Shaping a minibinder around a loop tryptophan of a UPF0102 protein

A tryptophan in a loop, next to an arginine, was the landmark of this site. It belonged to the target, UPF0102 protein A3D14_02765 from unclassified Candidatus Saccharibacteria, and the sequence used may be a single domain of that protein. Every structure and binding effect described here was computed, and none was measured.

The target sequence was: MTNFAHGRHAEAVAAEYLENEGYVVLEQNYRTRWCEIDIVAEKGKRVYFTEVKYRQTGAQGGGLDYITPQKLKQMKFAADFWVQDHGWTGDYTLAAIELSGPEYTVENCIFDL

The starting binder, 78 residues long, was: RPRELFDRMSAEEQDELLDRIMAAFRGDDDDDPREEYRRRAKGDKNYADYMAAMRRRMFNAMLDYFDVDDVFEEFLRQ

Modelled complex:
Amino acid sequence: MTNFAHGRHAEAVAAEYLENEGYVVLEQNYRTRWCEIDIVAEKGKRVYFTEVKYRQTGAQGGGLDYITPQKLKQMKFAADFWVQDHGWTGDYTLAAIELSGPEYTVENCIFDL
Amino acid sequence: RPRELFDRMSAEEQDELLDRIMAAFRGDDDDDPREEYRRRAKGDKNYADYMAAMRRRMFNAMLDYFDVDDVFEEFLRQ
């Protein structure tokens, strides 16, 4: 399976996980020419802009280490653009979900990044 | 002044500048979103107006989150 196919499947699994946890998935794969958001979900009048990461091997086991300050800034940029584009006036935050292995196991979740 | 100069650019120049800004700040492991996007609003008769507004909003957001001065100045010299 290609990296693109793994990413799309990981996103679908993460969306199902969020729904099972009581979130309403508003949008998946939000894309403009210059930014993207994997999942936009809502729970408790709050929107969670969620990044999904899939790794085939858990060699690092470090959870969501890939969220560098630069990545976080890019996530914030995309979230704020979505908020403006959709006229959202409520609360919002960033989230991340890590999946791994052939079963796409949820390894880590951070809400309120 | 950057916003005024941006507004005077053609649509093609605006697209190119915004592409360069995001390329300068895209991480090595990030996907390039341009490859999948361009098929969306093709049939919309308000497409030009929608894109002009989106470019302006996108540039304003980039100014808030990225230090674009070097990219912007280099673009103007070309």

The site had two parts, the loop carrying Arg33 and Trp34, and a helix presenting Phe77 and Phe81 among polar residues from Gln70 to Asp85. The binder's second helix met the loop, with Leu18 and Met22 against the tryptophan and Asp15 and Asp19 paired with the arginine. Its third helix lay along the target's aromatic rings, and a long binder loop ran between the two.

A script chose the mutations, and each candidate was built on and compared with the best design so far, the reference. All mutations were in the binder.

The Gly27Pro + Met58Ala + Asp64Arg candidate was set against the starting design, and its predicted binding was superior. In the binder's loop, Gly27 had only grazed the target's Gln74, whereas proline rested against Gln70, Lys71 and Gln74. On the third helix, Arg64 formed a salt bridge with the target's Asp80, where the aspartate had made no lasting contact. Ala58 kept the target's Trp34 and Phe81 but gave up Thr32 and Phe77. A stiffer loop and a complementary charge plausibly helped, though no mutation could be credited alone. All three went into the new reference.

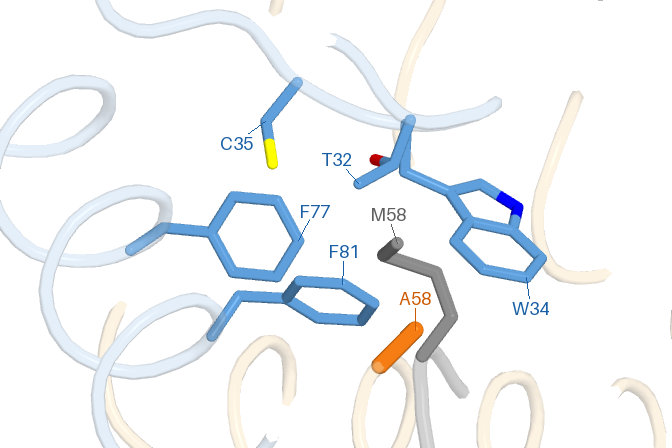
Met58Ala is shown near the target's Thr32, Trp34, Phe77 and Phe81, with the old side chain gray, the new one orange and target residues blue. Here and below, any dashes link polar atoms that lie close in one sampled model; the description keeps to bonds found in a majority of the models.

For Pro33Arg + Arg34Trp, the computed result was a loss of binding relative to the reference. The binder's Pro33 had nestled against the target's Arg33, Trp34 and Cys35, and the arginine replacing it found no stable partner. Tryptophan at binder position 34 still touched the target's Arg33 and removed a like-charge pairing. The binder shifted, however, and its Pro27 left the target's Gln70 and Lys71, so the changes may have disturbed how the whole loop sat.

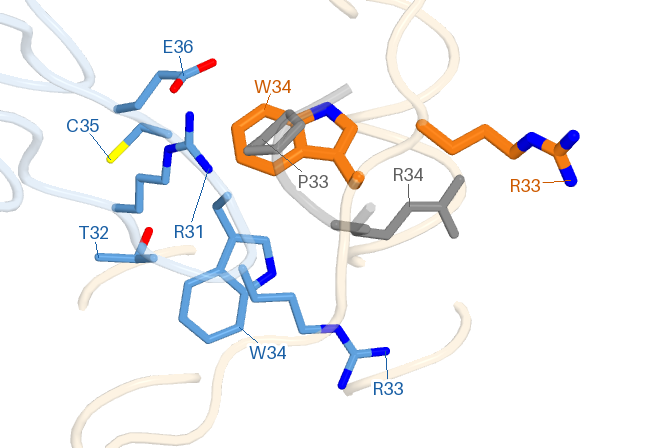
Pro33Arg and Arg34Trp are shown beside the target's Arg31 through Glu36.

For predicted binding, Arg55Tyr + Met62Leu + Tyr65Arg was very harmful. In the reference, these third-helix residues covered the heart of the site: Arg55 touched the target's Trp34, Met62 touched Trp34 and Phe77, and Tyr65 lay across Lys76, Phe77 and Asp80. The candidate could not be placed reliably, so there were no new contacts to interpret and no way to assign blame.

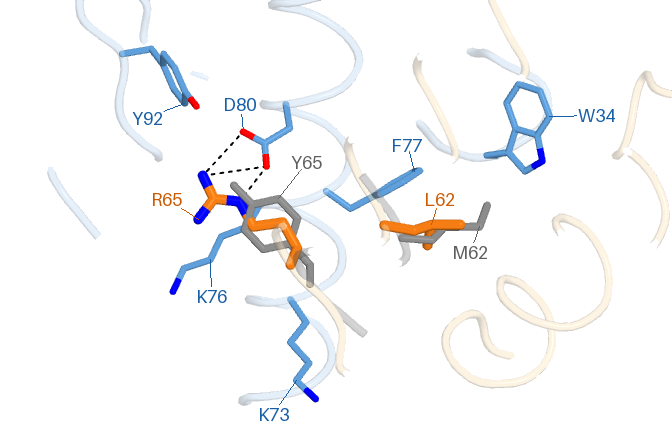
Met62Leu and Tyr65Arg are shown with the target's Trp34, Lys76, Phe77 and Asp80.

With Tyr50Gln + Met62Ile in place, the target was predicted to be engaged less well than by the reference. The binder's Tyr50 had merely brushed the target's Asp85, and glutamine made no consistent contact. Met62 had spanned the target's Trp34 and Phe77, while isoleucine reached only Phe77. A shorter, branched side chain may have fitted between those rings less well than flexible methionine.

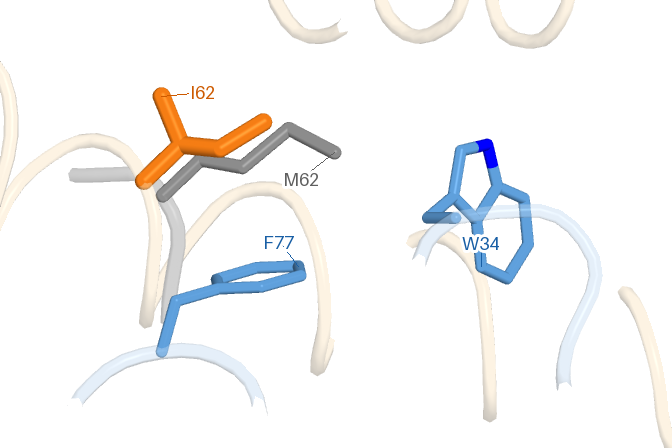
Met62Ile is shown with the target's Trp34 and Phe77.

When Arg34Tyr + Tyr50Phe + Arg57Gln was set against the reference, its modelled binding was far inferior. The binder's new Tyr34 touched the target's Thr32 and hydrogen-bonded to the backbone of Arg33, an apparent improvement on two neighboring arginines. Phe50 stayed clear of the target, and residue 57 exchanged the target's Gln84 for Phe81. Farther away, the binder's Arg26 and Pro27 lost their hold around the target's Gln70. As with tryptophan, a ring at binder position 34 coincided with loosening at the other end of the loop.

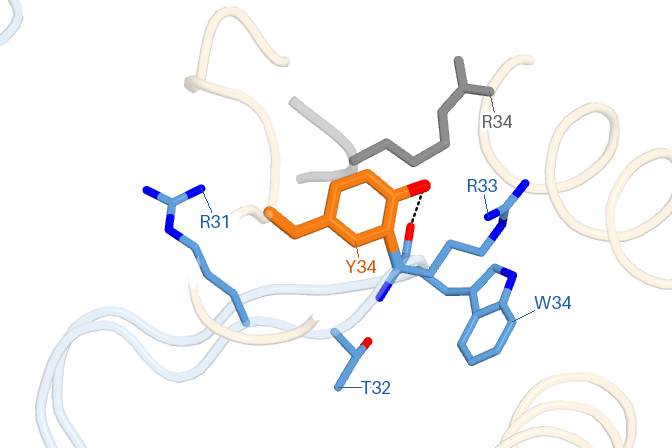
Arg34Tyr is shown near the target's Arg31 through Trp34, with the old binder laid onto the new pose.

Asp19Val + Glu36Ser + Arg64Ser gave a loss in predicted binding. Each mutation removed a salt bridge: binder Asp19 with target Arg33, binder Glu36 with target Arg31, and binder Arg64 with target Asp80. The short, neutral replacements made faint contact or none. The binder's Asp15 picked up a bridge to the target's Arg33, but this apparently did not make up for the lost charge pairs.

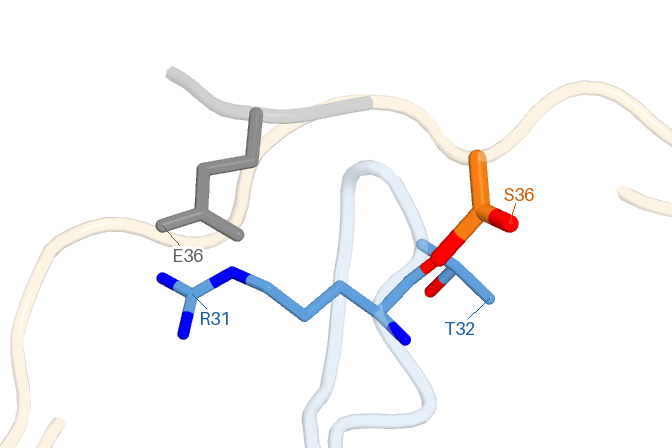
Glu36Ser is shown near the target's Arg31 and Thr32, with the old binder laid onto the new pose.

Asp31Arg + Glu36Trp + Tyr65Asp was computed to be very harmful to binding. The binder's new Arg31 paired with the target's Glu36 but also approached the target's own Arg31. Tryptophan at binder position 36 lay against the target's Arg31 and Arg33, without glutamate's salt bridge. Asp65 traded tyrosine's broad contact for a bridge to the target's Lys76, uncomfortably close to Asp80. Each new charge thus met both a partner and a like charge, which may have cancelled its value, and the binder's Pro27 again slipped from the target's Gln70 and Lys71.

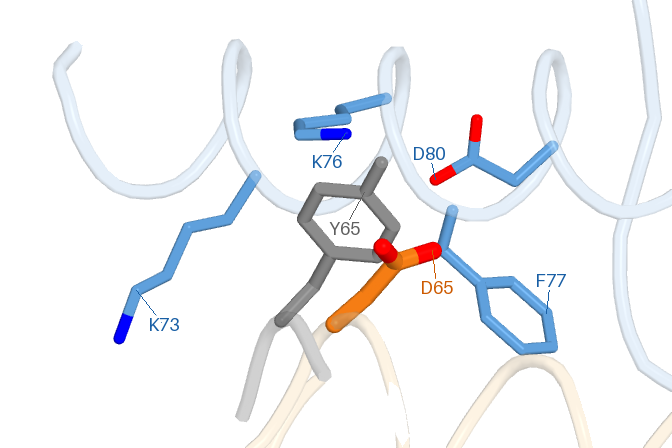
Tyr65Asp is shown among the target's Lys73, Lys76, Phe77 and Asp80.

With Glu36Gln + Tyr50Phe + Arg57Gln, the target was predicted to be engaged about as well as by the reference, which was retained. The binder's Gln36 replaced the salt bridge to the target's Arg31 with a hydrogen bond, Gln57 stayed against the target's Gln84, and Phe50 made no regular contact. Since the last two mutations were tolerated here, suspicion for their earlier large loss fell on Arg34Tyr, though it was never tested alone.

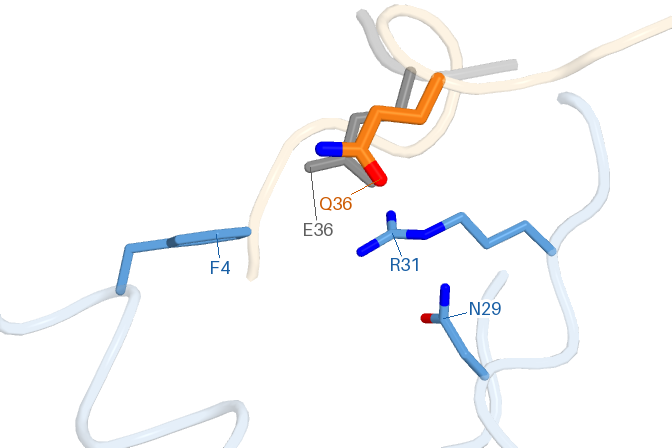
Glu36Gln is shown with the target's Phe4, Asn29 and Arg31.

The Arg57Ile + Tyr65Asn candidate was superior to the reference in predicted binding. The binder's Arg57 had leaned on the target's Gln84; isoleucine kept that contact, added Phe81, and came with a backbone hydrogen bond to Gln84. Asn65 preserved tyrosine's contacts with the target's Lys76 and Phe77 and hydrogen-bonded to Asp80. An amide can donate a hydrogen bond to a carboxylate without the repulsion that aspartate would bring. The binder's Asp15 also regained its bridge to the target's Arg33. Both mutations were carried forward, their separate shares unknown.

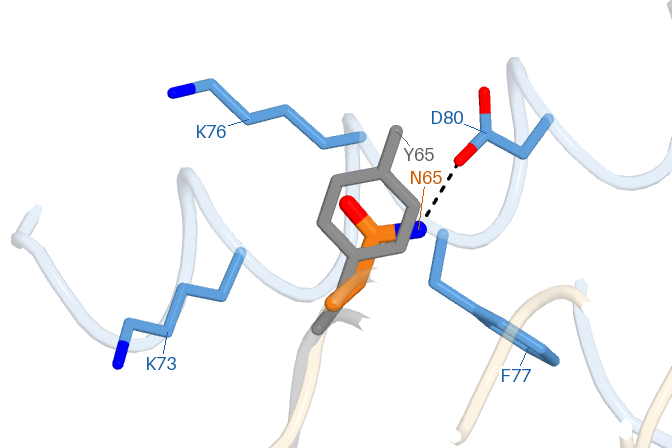
Tyr65Asn is shown among the target's Lys73, Lys76, Phe77 and Asp80.

For Arg39Lys + Ile57Val, the computed result was near parity in binding, and the reference stood. Binder position 39 made no persistent contact with either side chain. Val57 still met the target's Phe81 and Gln84, although the backbone hydrogen bond disappeared, suggesting that a smaller branched hydrophobe sufficed and that this bond was dispensable.

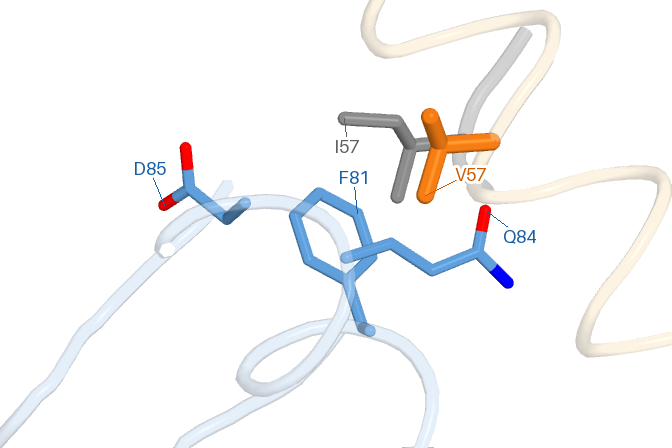
Ile57Val is shown with the target's Phe81, Gln84 and Asp85.

Leu18Arg + Ala61Leu + Asn65Ala was very harmful to predicted binding, and no trustworthy complex emerged. In the reference, the binder's Leu18 touched the target's Trp34, Ala61 sat against Phe77 and Asp80, and Asn65 hydrogen-bonded to Asp80. A charge in a hydrophobic spot, crowding at position 61, or the missing amide could each have contributed.

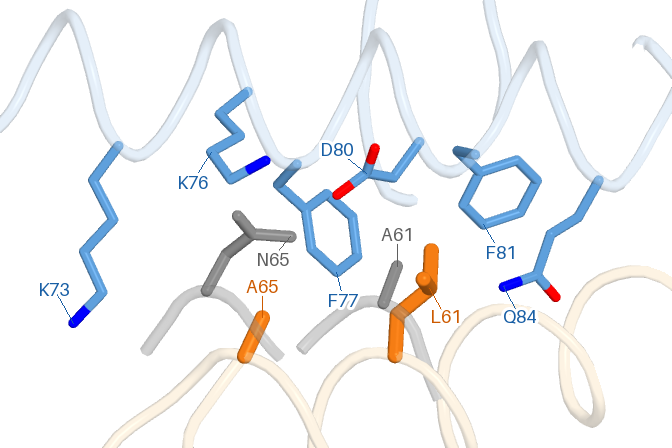
Ala61Leu and Asn65Ala are shown along the target's Lys76, Phe77, Asp80 and Phe81.

With Phe25Leu + Arg34Ser + Arg64Lys, modelled engagement of the target was worse than with the reference. The binder's Lys64 preserved the salt bridge to the target's Asp80, and Ser34 still touched the target's Arg33. The clearer change was at the end of the second helix, where Leu25 only skimmed the target, and binder residues 25 and 26 both lost backbone hydrogen bonds to the target's Gln70. The phenylalanine may have helped position that stretch of backbone.

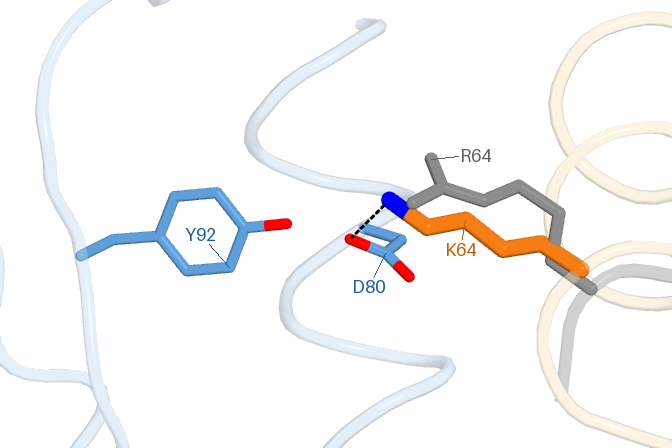
Arg64Lys is shown with the target's Asp80 and Tyr92.

The Arg39Glu + Met54Lys + Arg55Phe candidate was practically indistinguishable from the reference in predicted binding and was not adopted. Binder position 39 remained out of contact. Lys54 kept methionine's contacts with the target's Trp34 and Phe81 and formed a salt bridge with Asp85, while Phe55 met Trp34 as arginine had. The long carbon stems of lysine and arginine can lie against rings, which may explain these easy exchanges.

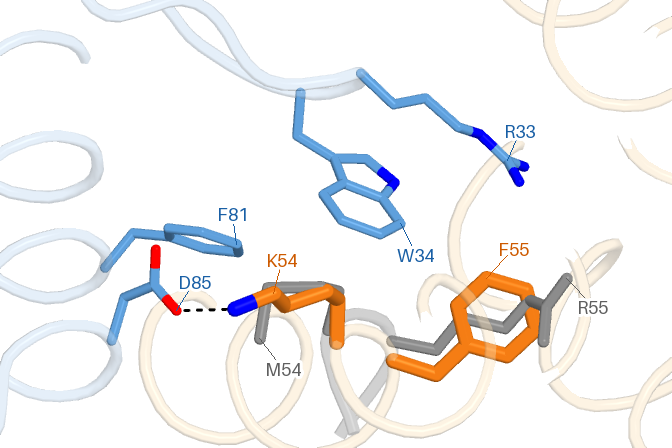
Met54Lys and Arg55Phe are shown with the target's Arg33, Trp34, Phe81 and Asp85.

For Pro27Gly + Ile57Arg + Asp69Ser, the result was a predicted loss of binding. The binder's Arg57 kept isoleucine's contacts and added a salt bridge to the target's Asp85, and position 69 was away from the interface throughout. Gly27, however, surrendered proline's contacts with the target's Gln70, Lys71 and Gln74, and the binder's Asp30 lost its bridge to Lys71. Together with the first candidate, this suggested that proline helped seat the loop.

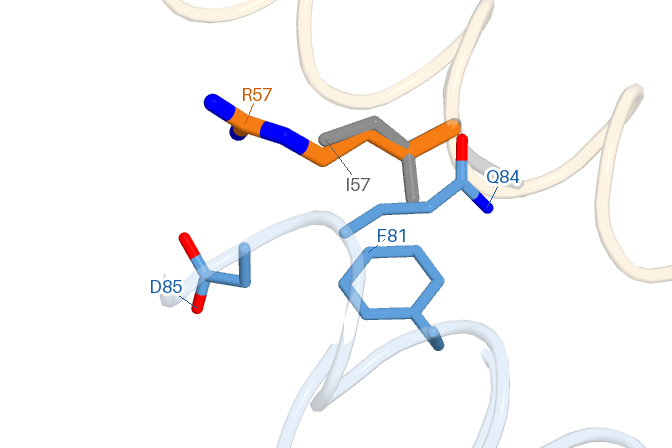
Ile57Arg is shown with the target's Phe81, Gln84 and Asp85.

Ile57Val + Ala61Glu + Phe66Leu was harmful to computed binding. Valine had already been tolerated, which pointed toward the other mutations. The binder's Glu61 kept alanine's contacts but put a negative charge beside the target's Asp80. Leu66 touched the target's Lys73 and Phe77 without reaching Gln74 as phenylalanine had. Binder residues 25 to 27 also let go of the target's Gln70, and new polar links to Asp85 apparently did not compensate.

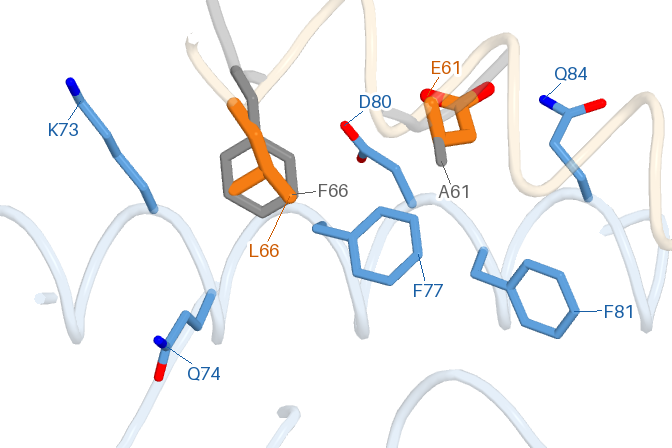
Ala61Glu and Phe66Leu are shown with the target's Lys73, Gln74, Phe77 and Asp80.

With Asp30Glu + Tyr37Arg + Ala58Thr, the target was predicted to be engaged better than by the reference. The binder's Thr58 kept the target's Trp34 and Phe81 and added Phe77, perhaps filling space that alanine had left. The binder's Asp15 and Asp19 also gained contacts with the target's Trp34. The other mutations were harder to explain: Glu30 kept the bridge to the target's Lys71 but approached its acidic Glu36 and Glu51, and Arg37 only grazed the target's Tyr30 and Arg31, where tyrosine had lain along Arg31 to Arg33. All three were kept, with none isolated as the cause.

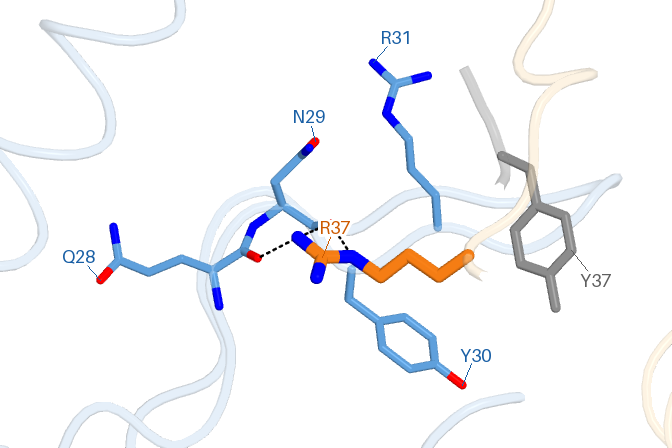
Tyr37Arg is shown near the target's Gln28 through Arg31, with the old binder laid onto the new pose.

That candidate was the best overall, with a confidently modelled interface and far better predicted binding than the start. It carried Gly27Pro + Asp30Glu + Tyr37Arg + Arg57Ile + Met58Thr + Asp64Arg + Tyr65Asn.

Its sequence was: RPRELFDRMSAEEQDELLDRIMAAFRPDDEDDPREERRRRAKGDKNYADYMAAMRRITFNAMLRNFDVDDVFEEFLRQ

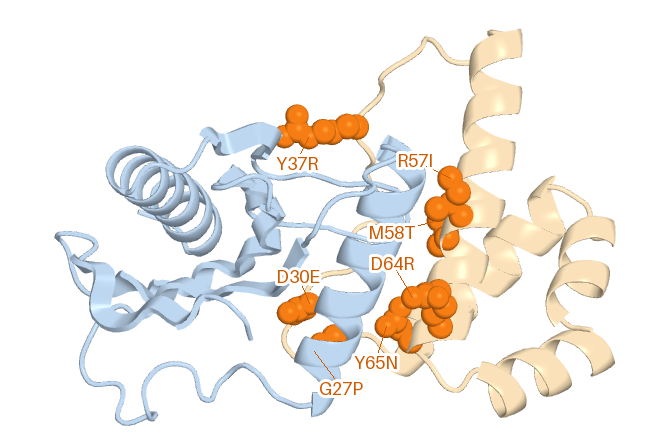
The final complex is shown with the target pale blue, the binder pale orange and the side chains that differ from the start as orange spheres.

What, then, did this target want? With the caution that mutations always came in groups, the predictions favored covering its Trp34, Phe77 and Phe81 with the binder's Leu18, Met22 and Met62, a compact threonine at 58, a small alanine at 61 and a branched hydrophobe at 57. Binder positions 54 and 55 accepted other sizeable side chains. Around that core, the predictions favored acids at binder positions 15 and 19 for the target's Arg33, an acid at 30 for Lys71, and a positive charge at 64 with a neutral hydrogen-bond donor at 65 for Asp80. The binder's Phe25, Pro27 and Phe66 held the stretch around the target's Gln70 to Gln74.

The predictions argued against acids at binder positions 61 and 65, a charge at 18, aromatic rings at 34, glycine at 27 and stripping away several salt bridges at once. New contacts tended not to pay when the binder's loop lost its seat on the target's helix.